# Fitting an antibody to the charged strands of HP0420

How does a binder grip a surface crowded with charges? On the hot dog fold protein HP0420, the site consists mostly of β-strands, where lysines and glutamates lie among small nonpolar side chains. A binder must accommodate both while matching a fairly rigid backbone.

Target sequence: MELNTHLNISTSLCGKVVKLAEGYAEVLLHTTNQMRADTQGLVHGGFVFGAADFAAMSAVNDPHVVLGSSTSKFLAPLRVSDVVLLKAKVVAEKGKKREVAVEAFVKDKLVFEGSFVTFVLDSHILGDNK

Starting antibody Fv: VH: EVQLVESGGGLVQPGGSLRLSCAASEFNVEYYIISWVRQAPGKGLEWVSVIGRGGRTLYADSVKGRFTISRDNSKNTLYLQMNSLRAEDTGVYYCARQLLRGLGYWGQGTLVTVSS VL: DIQMTQSPSSLSASVGDRVTITCQASQDIDDKLNWYQQKPGKAPKLLIFDADLLLTGVPSRFSASGSGTDFTFTISSLQPEDIATYYCHQVLNNPWTFGQGTRLEIK

Modelled complex:
Amino acid sequence: MELNTHLNISTSLCGKVVKLAEGYAEVLLHTTNQMRADTQGLVHGGFVFGAADFAAMSAVNDPHVVLGSSTSKFLAPLRVSDVVLLKAKVVAEKGKKREVAVEAFVKDKLVFEGSFVTFVLDSHILGDNK
Amino acid sequence: EVQLVESGGGLVQPGGSLRLSCAASEFNVEYYIISWVRQAPGKGLEWVSVIGRGGRTLYADSVKGRFTISRDNSKNTLYLQMNSLRAEDTGVYYCARQLLRGLGYWGQGTLVTVSS
Amino acid sequence: DIQMTQSPSSLSASVGDRVTITCQASQDIDDKLNWYQQKPGKAPKLLIFDADLLLTGVPSRFSASGSGTDFTFTISSLQPEDIATYYCHQVLNNPWTFGQGTRLEIK
Repeated sequence: MELNTHLNISTSLCGKVVKLAEGYAEVLLHTTNQMRADTQGLVHGGFVFGAADFAAMSAVNDPHVVLGSSTSKFLAPLRVSDVVLLKAKVVAEKGKKREVAVEAFVKDKLVFEGSFVTFVLDSHILGDNK
Repeated sequence: EVQLVESGGGLVQPGGSLRLSCAASEFNVEYYIISWVRQAPGKGLEWVSVIGRGGRTLYADSVKGRFTISRDNSKNTLYLQMNSLRAEDTGVYYCARQLLRGLGYWGQGTLVTVSS
Repeated sequence: DIQMTQSPSSLSASVGDRVTITCQASQDIDDKLNWYQQKPGKAPKLLIFDADLLLTGVPSRFSASGSGTDFTFTISSLQPEDIATYYCHQVLNNPWTFGQGTRLEIK
């Protein structure tokens, strides 16, 4: 199965898809010094959120998927050099709307969970190019 | 796939005690919110107890002080210790794991009968 | 505690019929209401999340709507395998509370 969305995303900042199936994706994010919030090596939560969103978009895997809203729980801190595995599963839908559950793990410890409400549009949100 | 298997049900006299177990597979019980839900014969579903990720517990008023929810992370197993059992505690007991704000994964249940 | 009232408590219908079940909350719960199906002798199964979203794998004949205090669950064309008891479940506040159930049978 091929990835059909977010093909130009920064994999260094948002992670890389390592598993893809119908309604399911796994993303691997290696955290780096560029992501730290302080001198103790705490990773800013926005980076796990960004990787989680990418995993959710990858699970829907449509060229015109966009994020509408989300809820997130940050269950444990991340440190520079953590390897984060994000697992995304489409759990519910109505029409063009898809709700995706995302969980993130460091060495099998759950560190993040979120719900991502996505929409599959008829065309690109920025409009077609000529 | 995520699985939950309840055990430990049986026949017990009023005032007696029983411990139910819920063995989990394909997920670590430490990191999830898991509830006990019961169903009296011919009746609807009734929430009984929940244990959260940090070990915080909450109980229905009907069982508070008599029932204790706990878990053993090394065995990946949830427990419901039921003391001072009454006839109205009779029913099928399910463990259920949350999927977001819903009970997305359920065991098959174990029957508890409180009768003299 | 938030009380949930389902109507009707039981219902008989023919294959192919449209079936409607309602659920009323004792206070505003926004869209924080789920629907479960419990077939005889089986554990409940989550069908509908947040008032109107179908879980993956649930047949399209199932639908639901509502917000606030009034919610509706619909089967557009009843099938024999839909024999079950259906429960609404509010998930806004602890304790999460169930409706009393609606038993659905085929004539």

Numbering runs sequentially along each chain. Every structure and binding outcome here comes from computation, with no experimental measurement.

At the start, heavy-chain CDR-H1 and CDR-H3 pack against the target, while heavy-chain Arg53 forms a salt bridge with target Glu113. Light-chain CDR-L2 makes backbone hydrogen bonds to target Val91 and Glu93. Each variant is built on, and compared with, the best design so far.

## Light-chain Leu53→Met

Problem: Light-chain Leu53, in CDR-L2, packs against target Lys97 and Glu99. How does the methionine variant compare in affinity?

Solution: It is predicted to outperform the starting design and is carried forward. Met53 contacts target Ala92, Glu93 and Lys97, while heavy-chain Leu100 gains target Val91 and light-chain Phe49 gains target Ala92. The flexible, unbranched side chain probably settles more easily along the strand.

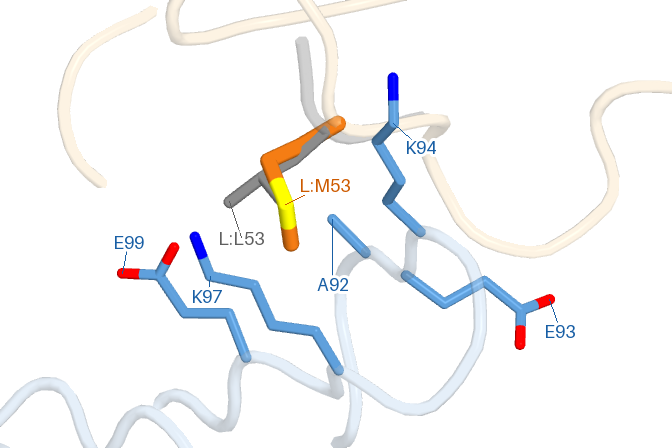
Light-chain Leu53→Met near target Ala92, Glu93, Lys94, Lys97 and Glu99, with the old side chain gray, the new one orange and target residues blue. Dashes in these pictures mark polar contacts in a single prediction; the text follows the consensus of the predictions, so the two can differ.

## Light-chain Asn93→Ser

Problem: Light-chain Asn93, in CDR-L3, has no persistent target contact. Is serine likely to harm binding?

Solution: No, it is predicted to be neutral, and Asn93 stays. Serine makes no lasting contact either, which probably explains the indifference.

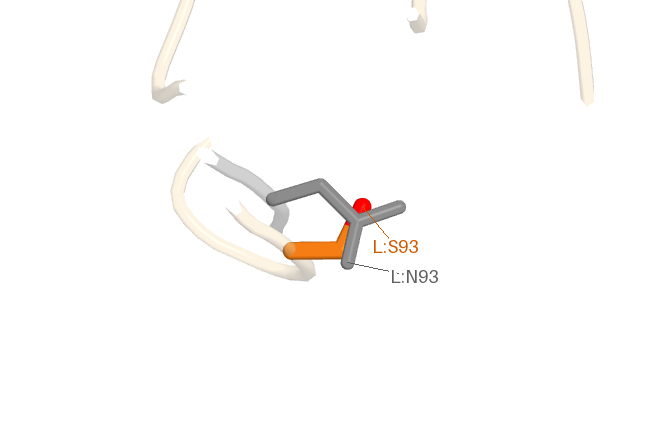
Light-chain Asn93→Ser, with no target residue near enough to draw.

## Heavy-chain Tyr31→Asp and Leu100→His

Problem: Heavy-chain Tyr31, in CDR-H1, rests on target Lys109 and Leu110. Heavy-chain Leu100, in CDR-H3, covers target Val91, Glu99 and Ala101. Does substituting aspartate and histidine give a tighter or looser binder?

Solution: Far looser, by prediction, and the pair is dropped. No reliable bound arrangement emerges. Making two packing residues more polar may remove too much hydrophobic contact, though their separate effects are unknown.

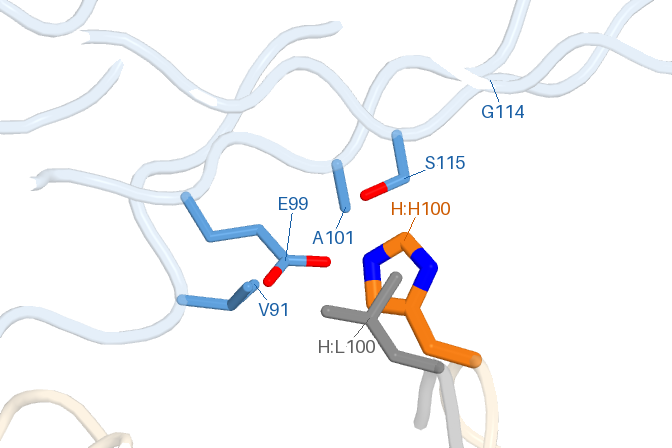
Heavy-chain Leu100→His near target Val91, Glu99, Ala101, Gly114 and Ser115.

## Heavy-chain Leu100→Ser and light-chain Asp52→Glu

Problem: Heavy-chain Leu100 covers the patch around target Ala101, and light-chain Asp52, in CDR-L2, forms a salt bridge with target Lys94. How does a variant with serine and glutamate compare?

Solution: Its predicted affinity falls short of the best design so far, and neither substitution is kept. Glu52 preserves the salt bridge, but Ser100 only grazes target Val91, Glu99 and Ala101. Lost packing is the likelier cause, although it is not isolated.

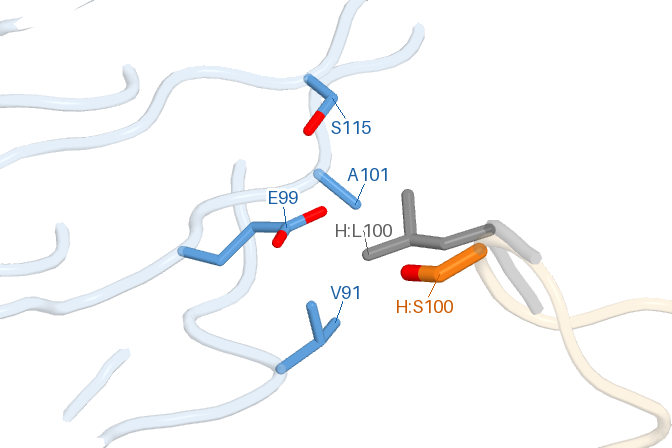
Heavy-chain Leu100→Ser near target Val91, Glu99, Ala101 and Ser115.

## Heavy-chain Leu100→Phe

Problem: Is an aromatic ring likely to harm binding where heavy-chain Leu100 meets target Val91, Glu99 and Ala101?

Solution: No, the predicted effect is neutral, and leucine stays. Phe100 lies against target Ala101, Gly114 and Ser115. However, heavy-chain Arg101 loses a salt bridge to target Glu99, and light-chain Phe49 loses target Ala92. Gains and losses appear to cancel.

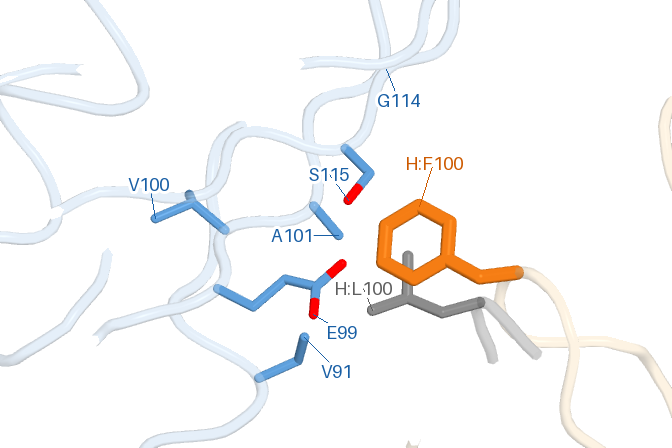
Heavy-chain Leu100→Phe near target Val91, Glu99, Val100, Ala101, Gly114 and Ser115.

## Light-chain Phe49→Tyr and Met53→Tyr

Problem: Light-chain Phe49, a framework residue, touches target Ala92 and Glu99. Light-chain Met53 lies against target Ala92, Glu93 and Lys97. Do two tyrosines tighten or loosen binding?

Solution: Predicted binding is much looser, and both are discarded. The complex cannot be modelled with confidence. An added hydroxyl at 49, a rigid ring at 53, or both may crowd the strand.

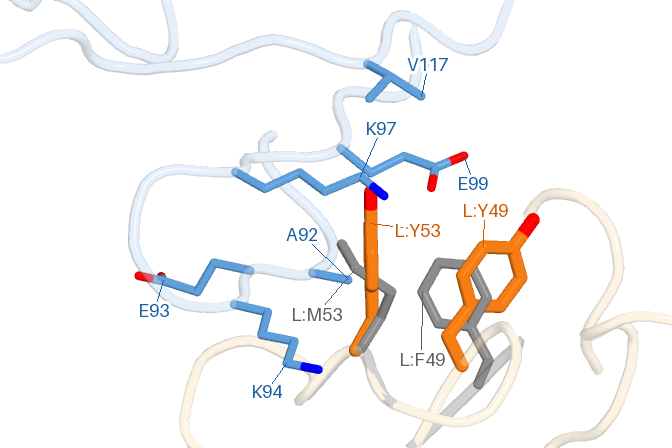
Light-chain Phe49→Tyr and Met53→Tyr near target Ala92, Glu93, Lys94, Lys97, Glu99 and Val117.

## Heavy-chain Tyr105→Val

Problem: Heavy-chain Tyr105, in CDR-H3, just brushes target Lys89. How does valine compare?

Solution: The variant falls short in predicted affinity, so tyrosine remains. Val105 has no lasting target contact. So faint a lost contact hardly explains the result; the ring may also support the loop.

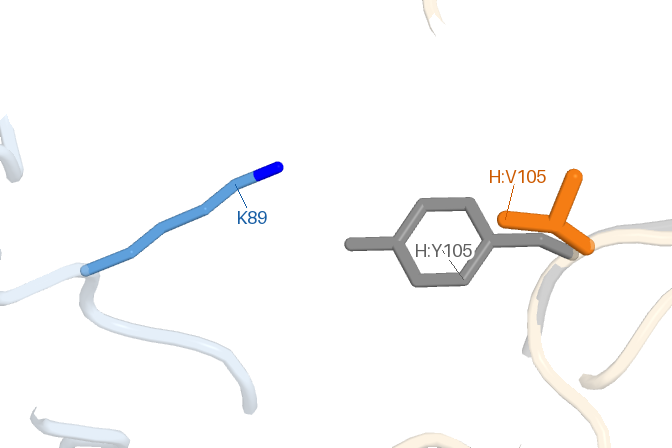
Heavy-chain Tyr105→Val near target Lys89.

## Light-chain Asp52→Ser and Met53→Pro

Problem: Light-chain Asp52 pairs with target Lys94, and its neighbor Met53 packs on target Ala92, Glu93 and Lys97. Are serine and proline likely to harm binding?

Solution: Yes, severe harm is predicted, and the pair is dropped. No dependable placement is found. Serine removes a charge, while proline may distort the backbone beside light-chain Leu54, which hydrogen-bonds to the target. Either could be responsible.

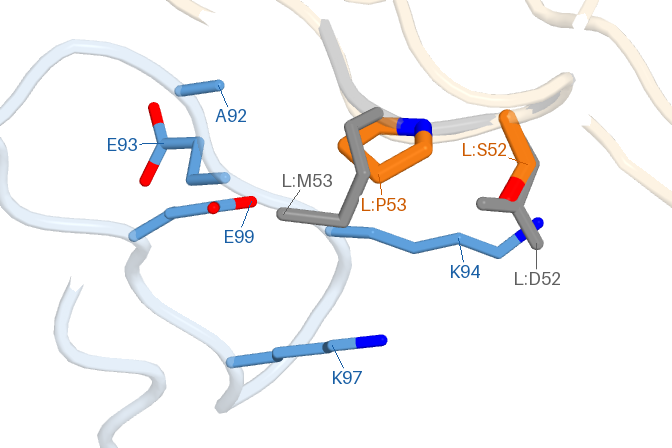
Light-chain Asp52→Ser and Met53→Pro, laid onto the earlier design's pose, near target Ala92, Glu93, Lys94, Lys97 and Glu99.

## Light-chain Asp52→Lys

Problem: Light-chain Asp52 forms a salt bridge with target Lys94. Is the lysine variant tighter or looser?

Solution: It is predicted to be far looser, so aspartate stays. The binding geometry becomes uncertain. Reversing the charge probably replaces attraction with repulsion from target Lys94 and nearby Lys97.

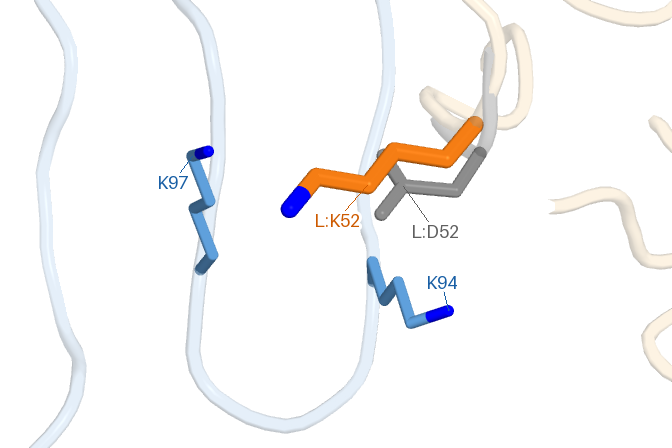
Light-chain Asp52→Lys, laid onto the earlier design's pose, near target Lys94 and Lys97.

## Heavy-chain Leu100→Ser and light-chain Leu54→Phe

Problem: Heavy-chain Leu100 covers target Val91, Glu99 and Ala101, while light-chain Leu54, in CDR-L2, bonds backbone to backbone with target Glu93. How do serine and phenylalanine compare?

Solution: The variant falls short in computed affinity and is set aside. Phe54 keeps the backbone bond, but Ser100 only skims target Val91 and Glu99. Light-chain Thr56 trades its hydrogen bond to target Val90 for packing on Val90 and Val91. Both Ser100 variants fare worse, which implicates serine without proving it responsible.

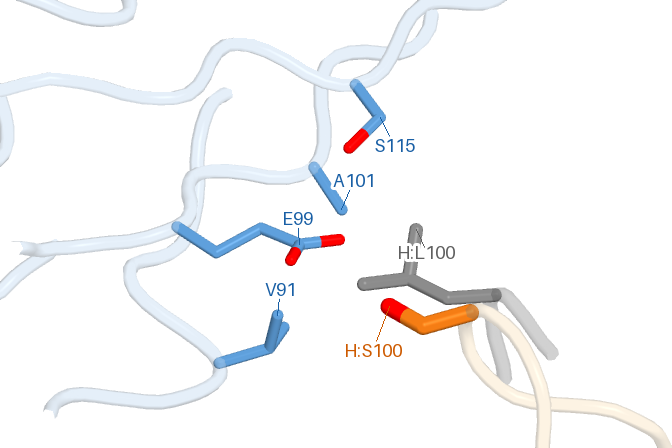
Heavy-chain Leu100→Ser near target Val91, Glu99, Ala101 and Ser115.

## Heavy-chain Gly102→Ala and light-chain Ile29→Val

Problem: Neither heavy-chain Gly102, in CDR-H3, nor light-chain Ile29, in CDR-L1, holds a steady target contact. Are alanine and valine likely to harm binding?

Solution: No, a benefit is predicted, and both are carried forward. Neither new residue makes lasting contact, but heavy-chain Leu100 exchanges target Val91 for Ser115, and light-chain Met53 adds target Arg98 and Glu99. The effect is presumably indirect, perhaps through loop shape, and neither substitution can be credited alone.

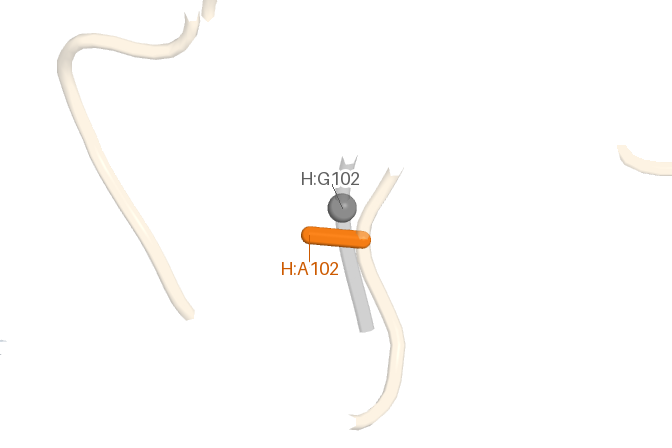
Heavy-chain Gly102→Ala, with no target residue near enough to draw.

## Light-chain Leu55→Ile

Problem: Light-chain Leu55, in CDR-L2, lightly touches target Val91 and Ala92. Does isoleucine make a tighter or looser binder?

Solution: Tighter, by prediction, and it is kept. Ile55 touches the same residues just as lightly, but light-chain Thr56 gains another hydrogen bond to the backbone of target Val91. β-branched residues favor extended backbones, so isoleucine may help align this segment with the strand.

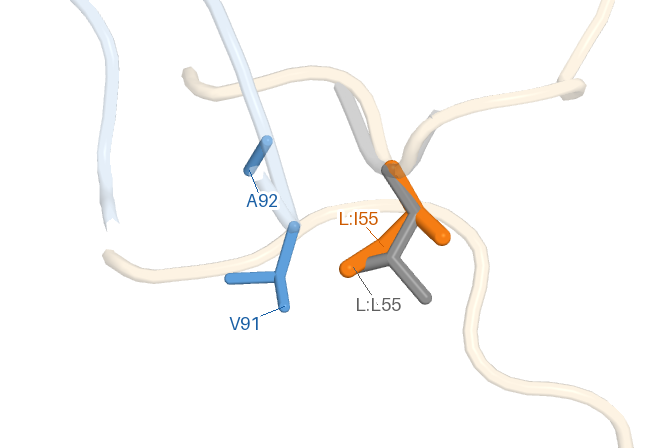
Light-chain Leu55→Ile near target Val91 and Ala92.

## Heavy-chain Tyr32→Arg

Problem: Heavy-chain Tyr32, in CDR-H1, both packs against and hydrogen-bonds to target Glu103. How does arginine compare?

Solution: It falls short in predicted affinity, and tyrosine stays. Arg32 forms a salt bridge with target Glu103 but loses the packing. Charge pairing apparently cannot replace the ring's fit, perhaps because the charges must shed water to meet.

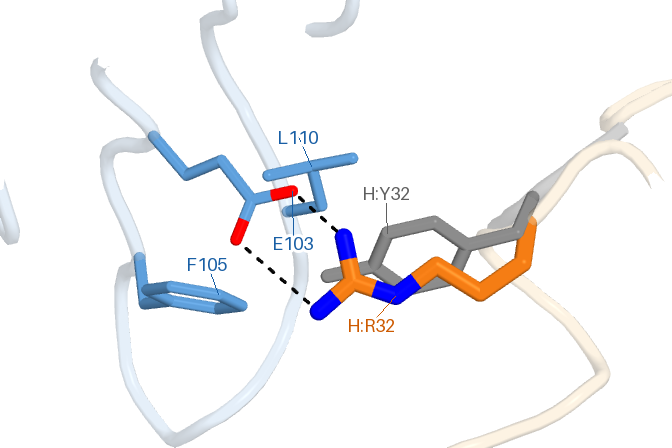
Heavy-chain Tyr32→Arg near target Glu103, Phe105 and Leu110.

## Heavy-chain Asn28→Leu

Problem: Heavy-chain Asn28, in CDR-H1, makes no consistent target contact. Is leucine likely to harm binding?

Solution: No, the predicted effect is neutral, and asparagine remains. Leu28 only grazes target Asp108, a charged loop residue that probably offers little to a nonpolar side chain.

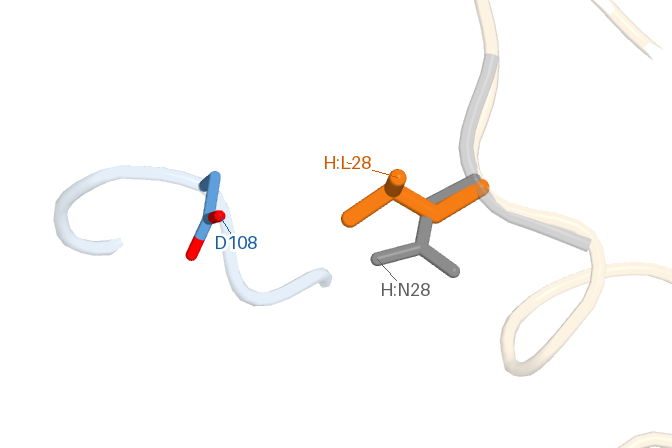
Heavy-chain Asn28→Leu near target Asp108.

## What this target wants

The best design overall combines heavy-chain Gly102→Ala with light-chain Ile29→Val, Leu53→Met and Leu55→Ile. It is predicted to bind far better than the start, with a confidently modelled interface.

Final sequence: VH: EVQLVESGGGLVQPGGSLRLSCAASEFNVEYYIISWVRQAPGKGLEWVSVIGRGGRTLYADSVKGRFTISRDNSKNTLYLQMNSLRAEDTGVYYCARQLLRALGYWGQGTLVTVSS VL: DIQMTQSPSSLSASVGDRVTITCQASQDVDDKLNWYQQKPGKAPKLLIFDADMLITGVPSRFSASGSGTDFTFTISSLQPEDIATYYCHQVLNNPWTFGQGTRLEIK

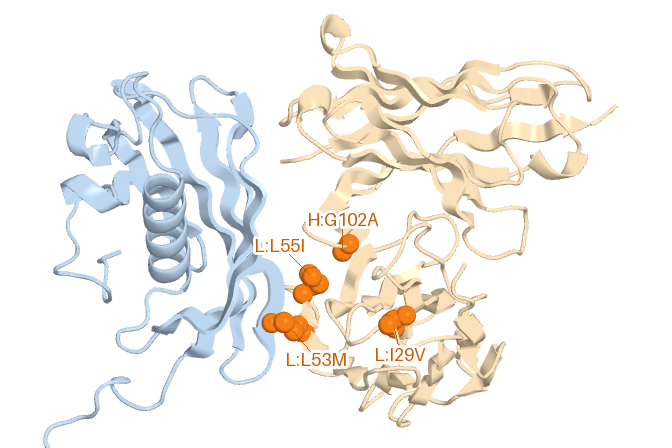
The final complex, with the target pale blue, the binder pale orange and side chains that differ from the start as orange spheres.

The predictions favor a CDR-L2 that follows the target strand from Val90 to Lys94. Light-chain Leu54 and Thr56 supply hydrogen bonds to its backbone, with isoleucine preferred between them and flexible methionine at 53. Light-chain position 52 appears to suit an acidic residue beside target Lys94, although the final model shows packing there without the salt bridge.

On the heavy chain, the predictions favor leucine or phenylalanine at 100 over target Ala101, and tyrosines at 32 and 105. Heavy-chain Tyr31, Arg53 and Leu99 also hold their contacts, but none is tested alone. Small changes outside the contact surface can help too.

The predictions argue against lysine at light-chain 52 and against trading heavy-chain Tyr32's packing for a salt bridge. Less certainly, because they occur only in pairs of substitutions, they disfavor polar residues at heavy-chain 100 and tyrosine or proline at light-chain 53.